User: The target is a PilZ domain-containing protein from Burkholderiales: MSASEEAERRTAERKGLRTRATLLLGQTQAFEVRTLDLASGGMGIVAQANPRPGTVMVIRFQLPIKPMGYVPIEARARVVHSVYSASEQGFKIGLAFIEIRPDAAAAVLRYVQP
The starting design is a 76-residue minibinder: SELENFKEFLKFMEPTPEYILSLFARYHNDPEKVQAIKDWAKANGYSDKEIAILAGGPKDPSKFDAFIKEFRKFQQ

Computed backbone of the complex, before any changes:
């Protein structure tokens, strides 16, 4: 499988997810954000803050599962980019997961696969 | 304290003109946080004049884009 085909497959594994999440920054800061989408390696969110690229945070959210219910997900993630979005009324932030428990990673993979 | 937590939070934030403007708009009625935003912007390379312009900017987010375009012309 070529690198181009692999990259396209990884992109196709991104799925919409609009729910509330909590970001933890340092040891004393917690704030609520909204999610936009989820992939096996990261997610998009909207926040009222503009973190520097490279900033590491913990994100917590409830992931819907079939046929009903939720599983709590916690992941350590790095900020890849942040840009203001008028349509979302906030900063669109790309997060890359850098630490996630295997069971949470498996749940994320099940969610993003068809 | 709440103020010291706010100052620590700002250390993780990128001081773009859009963000600085949004902070002033959000906290305009909190003199201690306004001063903390000014101090943080100055520490990150903004001039006193740039900071004064951003601090006097619109509170309504729908007006931010137009204001920032004019602000960037000032910076030239």
């Amino acid at each position: 499988m070529s690198a181009s085909e692999e990259a396209e497959r990884r992109t196709a594994e991104r799925k919409g997810l609009r729910t509330r999440a909590t970001l933890l920054l340092g040891q004393t800061q917690a704030f609520e954000v909204r999610t936009l989408d989820l992939a096996s390696g990261g997610m998009g969110i909207v926040a009222q803050a503009n973190p520097r690229p490279g900033t590491v945070m913990v994100i917590r959210f409830q992931l819907p599962i079939k046929p009903m219910g939720y599983v709590p997900i916690e992941a350590r993630a790095r900020v890849v980019h942040s840009v203001y979005s008028a349509s979302e009324q906030g900063f669109k932030i790309g997060l890359a997961f850098i630490e996630i428990r295997p069971d949470a990673a498996a749940a994320v993979l099940r969610y993003v696969q068809p | 304290s709440e103020l010291e937590n706010f100052k620590e939070f700002l250390k993780f934030m990128e001081p773009t003109p859009e963000y600085i403007l949004s902070l002033f708009a959000r906290y305009h009625n909190d003199p201690e946080k306004v001063q903390a935003i000014k101090d943080w912007a100055k520490a990150n390379g903004y001039s006193d004049k740039e900071i004064a312009i951003l601090a006097g900017g619109p509170k309504d987010p729908s007006k931010f884009d137009a204001f920032i375009k004019e602000f960037r012309k000032f910076q030239q």
How does it sit?

Reply: Its first helix lays F9 against target L25, Q29, F31 and A49, and F12 against L25. In the following loop, M13 rests on target A49, N50 and P51, amid hydrogen bonds to N50 and R52. From the second helix, Y19 meets target A49, N50 and F91. All structures and binding outcomes here are computed, and none has been measured.

User: What happens with P to A at position 15 and Y to F at position 19?

Reply: Besides those Y19 contacts, P15 only grazes target R52. The pair gives a predicted gain and becomes the reference. A15 has no stable contact, while F19 keeps the tyrosine's partners, so the hydroxyl seems dispensable. Binder F64 now reaches target Y84, and F9 leaves target L25. Either substitution could be responsible.

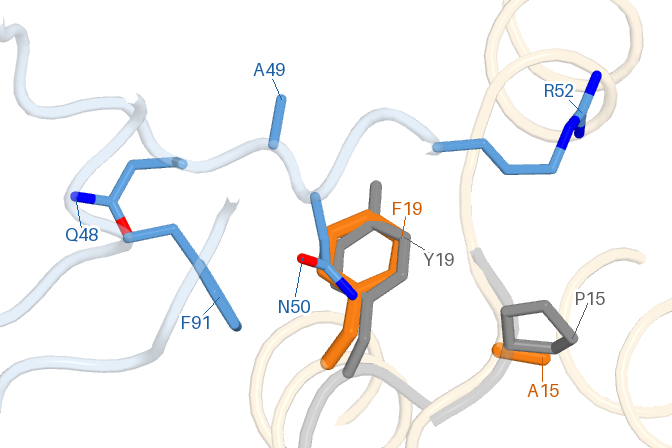
Y to F at position 19 and P to A at position 15 near target A49, N50, R52 and F91, with old side chains gray, new ones orange and target residues blue. Each close-up shows one of several predicted models, with close polar atoms joined by dashes; the discussion ignores those that don't recur across predictions.

User: And N to R at position 5, with I to L at position 53?

Reply: N5 makes a backbone hydrogen bond with target Q29, and I53 has no lasting target contact. Predicted affinity is about the same, so the reference stays. R5 keeps the bond and touches target T28, but E14 stops resting on target R52, perhaps an even trade.

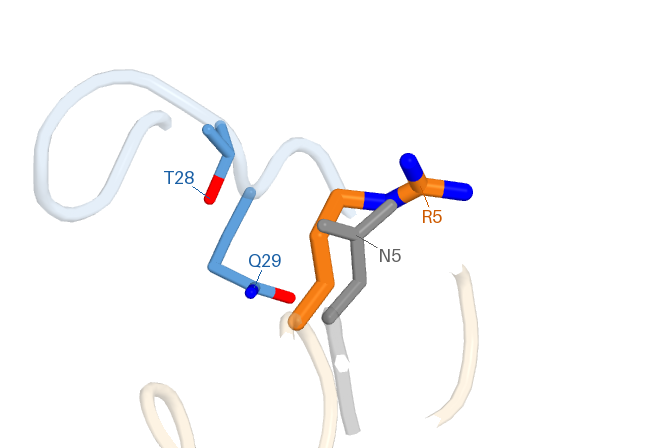
N to R at position 5, beside target T28 and Q29.

User: What about K to Q at position 11 and E to W at position 18?

Reply: K11 has a backbone hydrogen bond with target R52, and E18 lies against target Y84 and F91. The predicted loss is large. Those contacts persist and binder E8 gains bonds to target Q27 and T28, but T16 loses target N50 and F64 loses Y84. The bulky tryptophan may displace its neighbors.

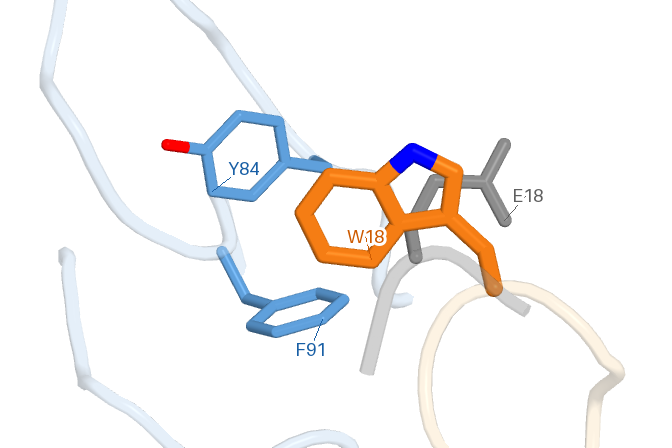
E to W at position 18, with target Y84 and F91.

User: Suppose we take K to W at position 11 and F to K at position 64?

Reply: This alters the residue bonded to target R52 and, in the fifth helix, the ring against target Y84. It is predicted to diminish binding sharply. W11 keeps the backbone bond, but K64 has no steady partner, plausibly because a charged, flexible chain replaces aromatic packing poorly.

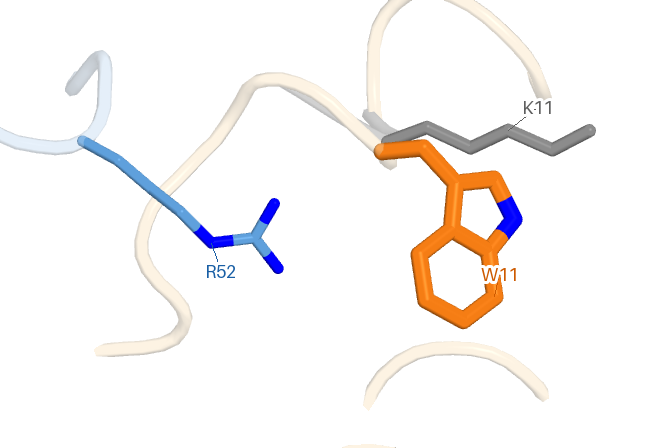
K to W at position 11, next to target R52.

User: How do T to H at position 16 and F to M at position 19 fare?

Reply: T16 hydrogen-bonds to target N50, and F19 sits against target A49, N50 and F91. Predicted affinity is far lower, with no reliable placement of the binder. Both changes may disturb the fit around N50, though that is inference.

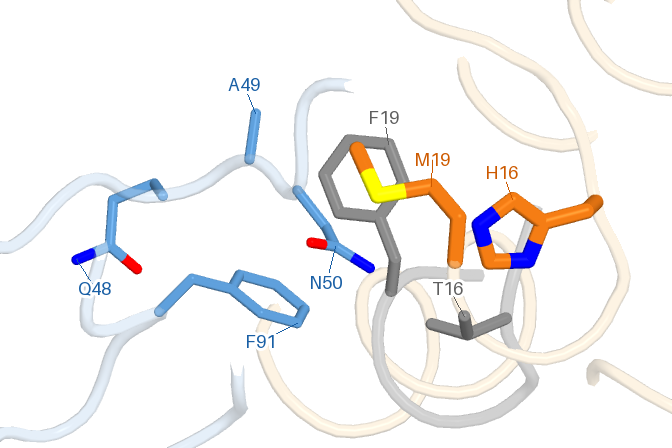
F to M at position 19 and T to H at position 16, near target A49, N50 and F91.

User: What of E to F at position 18 with F to N at position 19?

Reply: These neighbors in the second helix both touch target F91. A large predicted loss follows, and the binding arrangement becomes uncertain. A new ring at 18 apparently cannot make up for a small polar residue at 19.

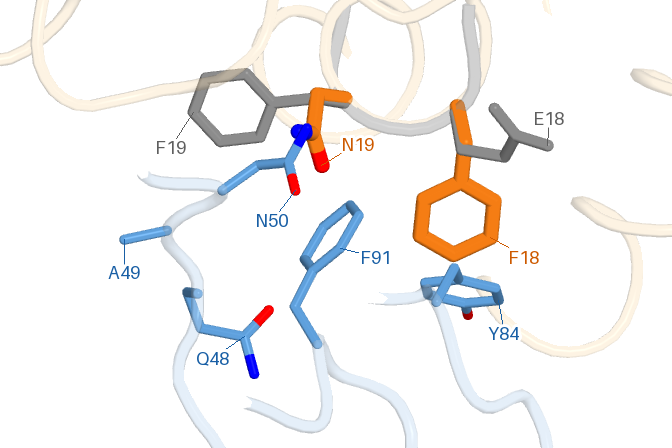
F to N at position 19 and E to F at position 18, laid onto the reference pose near target N50, Y84 and F91.

User: How about F to H at position 12 and E to Y at position 14?

Reply: F12 touches target L25 and bonds backbone to backbone with R52. E14 makes backbone bonds with target N50 and leans on R52. Predicted affinity is much lower, although both positions keep their contacts and only the F64 contact with target Y84 goes. Histidine may suit the greasy L25 less well, or R52 may miss a nearby negative charge.

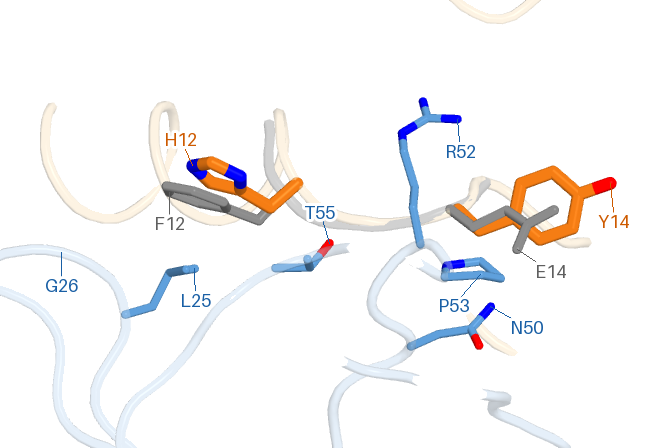
F to H at position 12 and E to Y at position 14, around target L25, N50 and R52.

User: And E to P at position 14, plus F to G at position 19?

Reply: Both original residues engage target N50, through backbone bonds and packing respectively. The variant is predicted to diminish binding greatly and has no dependable pose. Proline lacks the backbone NH that donates hydrogen bonds, and glycine removes the ring entirely, so either could be to blame.

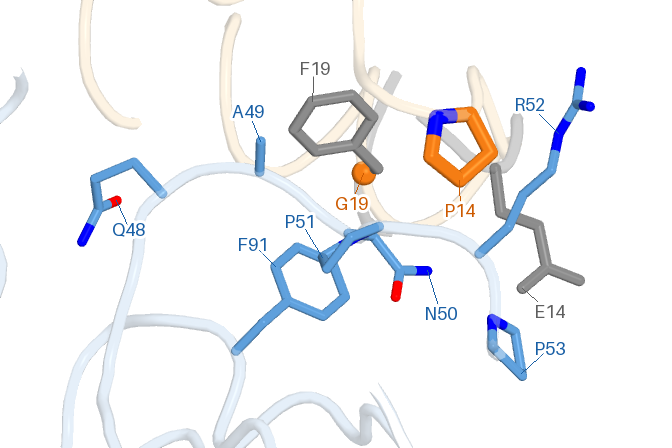
E to P at position 14 and F to G at position 19, near target A49, N50, R52 and F91.

User: What comes of F to H at position 9 and E to G at position 18?

Reply: F9 covers target F31 and A49, while E18 meets target Y84 and F91. The result is a steep predicted loss, with the binder's position unresolved. Histidine brings polarity to a nonpolar patch, and glycine may loosen the second helix.

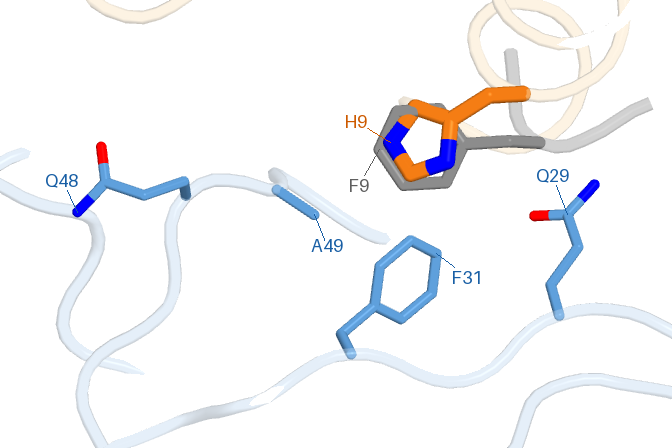
F to H at position 9, facing target F31 and A49.

User: What about F to Y at position 12 and R to M at position 26?

Reply: F12 rests on target L25, and binder R26 on target Q48. Predicted affinity is essentially unchanged, and the reference stands. Both contacts survive, as does the backbone bond to target R52. Position 12 seems to have room for a hydroxyl, and 26 may not need its charge.

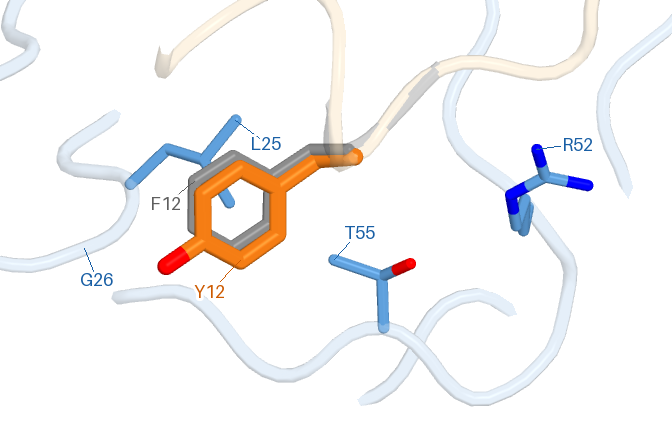
F to Y at position 12, near target L25 and R52.

User: And F to R at position 9, with E to Q at position 14?

Reply: F9 lies on target F31 and A49, and E14 engages target N50 and R52. Predicted affinity is lower. R9 bonds to target Q29 and touches F31 but leaves A49, while Q14 adds bonds to target N50 and the P51 backbone. Extra hydrogen bonds apparently do not repay losing the ring, the negative charge, or both.

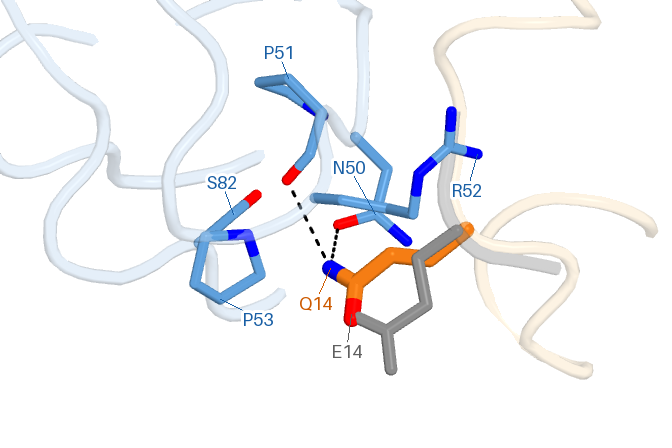
E to Q at position 14, among target N50, P51 and R52.

User: How does F to D at position 12 go with T to Y at position 16?

Reply: F12 covers target L25, and T16 bonds to target N50. There is a heavy predicted loss, and no trustworthy pose emerges. A charge against leucine is probably costly, and tyrosine may be too large to mimic threonine's bond.

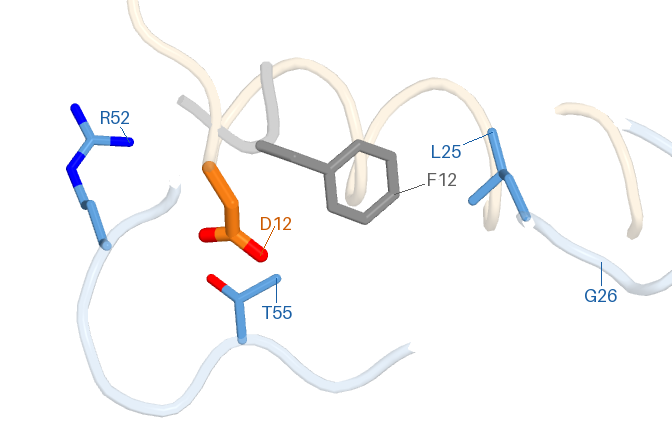
F to D at position 12, by target L25 and R52.

User: What if we take E to F at position 14 and E to M at position 18?

Reply: The first glutamate meets target N50 and R52, the second Y84 and F91. Replacing them is predicted to diminish binding. The new residues keep those partners, but F12 loses its backbone bond to target R52, suggesting that the adjoining loop shifts.

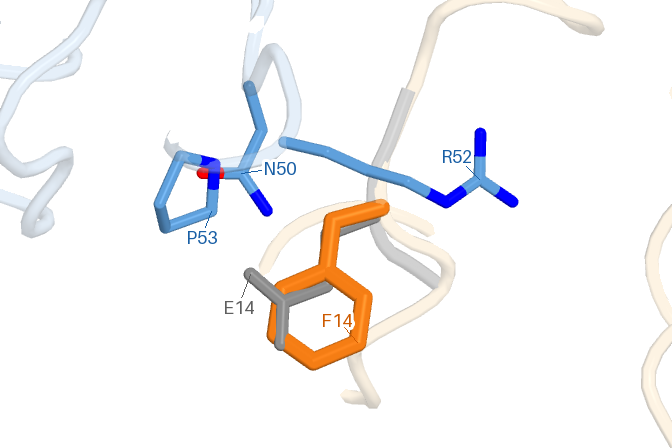
E to F at position 14, near target N50 and R52.

User: And F to A at position 19 with F to I at position 64?

Reply: F19 contacts target A49, N50 and F91, and F64 contacts target Y84. Predicted affinity is far lower, and where the binder sits becomes unclear. Both changes remove a ring from an aromatic partner, probably leaving gaps.

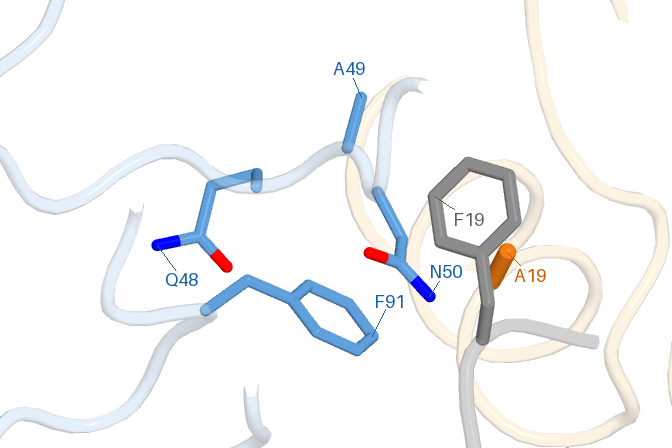
F to A at position 19, opposite target A49, N50 and F91.

User: What about F to L at position 9 and M to K at position 13?

Reply: Both touch target A49, with F9 also on F31 and M13 along N50 and P51, plus a backbone bond to R52. The predicted loss is large, leaving no convincing pose. Leucine offers less surface, and lysine may bury a charge near the positive R52.

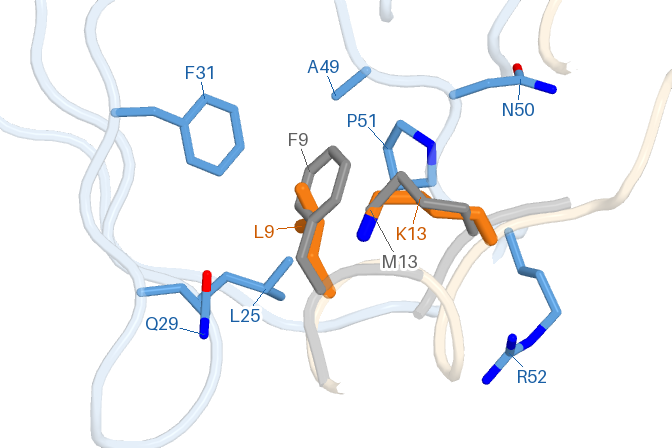
M to K at position 13 and F to L at position 9, laid onto the reference pose near target F31, A49, P51 and R52.

User: How about N to R at position 5, now with W to F at position 40?

Reply: N5 has its backbone bond with target Q29, while W40, in the third helix, has no consistent target contact. This variant is predicted to boost binding and becomes the reference. R5 keeps the bond and F40 gains no partner, so the contacts do not explain it. The earlier pairing with R5 was neutral, which hints at an effect of F40 within the binder, but neither change is tested alone.

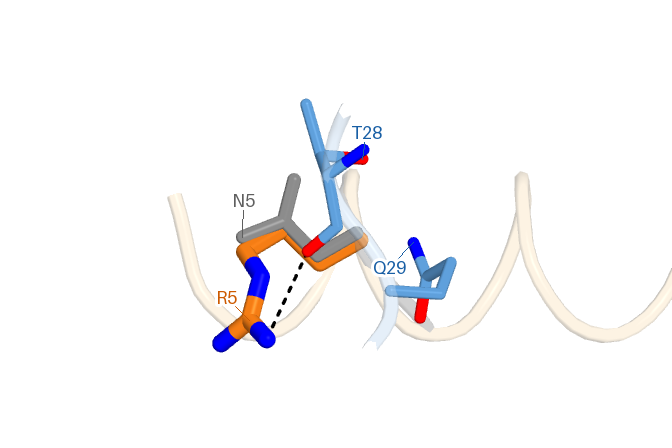
N to R at position 5, shown with target T28 and Q29.

User: From there, what of R to T at position 5 and F to T at position 12?

Reply: R5 bonds to target Q29, and F12 engages target L25 and R52. Predicted affinity is lower. T5 merely brushes Q29, and T12 retains a backbone bond to R52 but leaves L25, probably because threonine is too short.

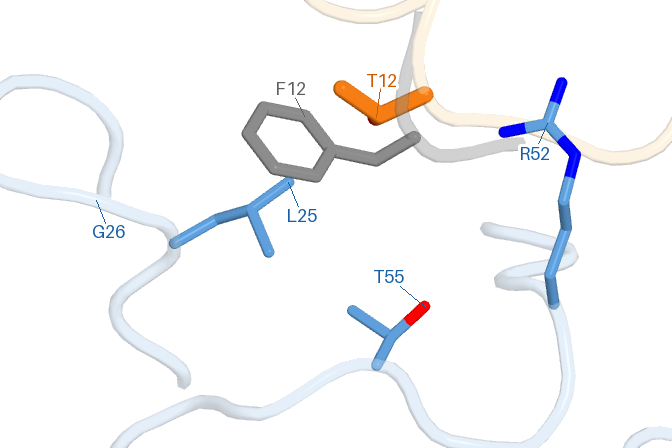
F to T at position 12, near target L25 and R52.

User: And R to Q at position 5, with F to I at position 19?

Reply: R5 meets target Q29, and F19 meets target A49, N50 and F91. A large predicted loss results, without a credible pose. Position 19 is the likelier cause, since every variant lacking a ring there behaves this way, though always with a second substitution.

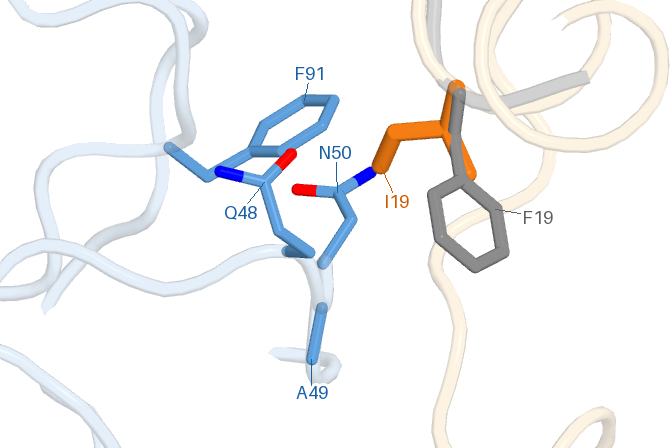
F to I at position 19, laid onto the reference pose beside target A49, N50 and F91.

User: What happens with F to M at position 9 and F to L at position 64?

Reply: F9 lies against target F31 and A49, and F64 against target Y84. The pair is predicted to diminish binding. M9 touches Q29 and F31 but loses A49, while L64 still reaches Y84. Hydrophobic character alone seems an incomplete substitute for flat rings.

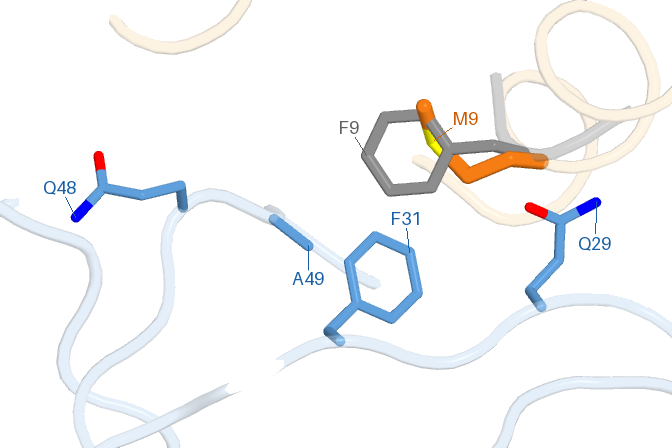
F to M at position 9, near target Q29, F31 and A49.

User: Which design is best overall?

Reply: It is the reference carrying R5, A15, F19 and F40, with a confidently modelled interface and far higher predicted affinity than the start.
Its sequence is: SELERFKEFLKFMEATPEFILSLFARYHNDPEKVQAIKDFAKANGYSDKEIAILAGGPKDPSKFDAFIKEFRKFQQ

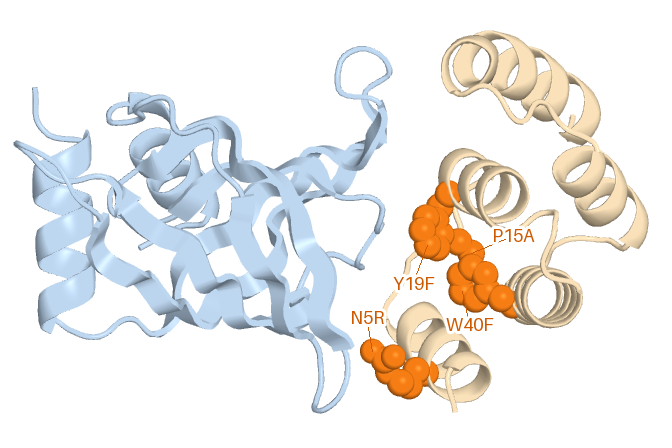
The whole final complex, with the target pale blue, the binder pale orange and side chains differing from the start as orange spheres.

User: What does this target want from a binder?

Reply: The predictions favor aromatic rings around a hydrogen-bonded loop, though paired substitutions make each position's role an inference. They favor phenylalanine at 19 against target A49, N50 and F91, at 9 against F31 and A49, and at 64 against Y84. Position 12 takes phenylalanine or tyrosine against target L25.

Along target N50 to R52, they favor keeping K11, M13, E14 and T16, with the backbone bonds intact, and they favor E18 beside target Y84 and F91. Binder positions 5 and 26 look more tolerant. They disfavor shrinking or charging the rings, proline at 14, and bulk at 16 or 18, and extra hydrogen bonds alone do not ensure a predicted gain.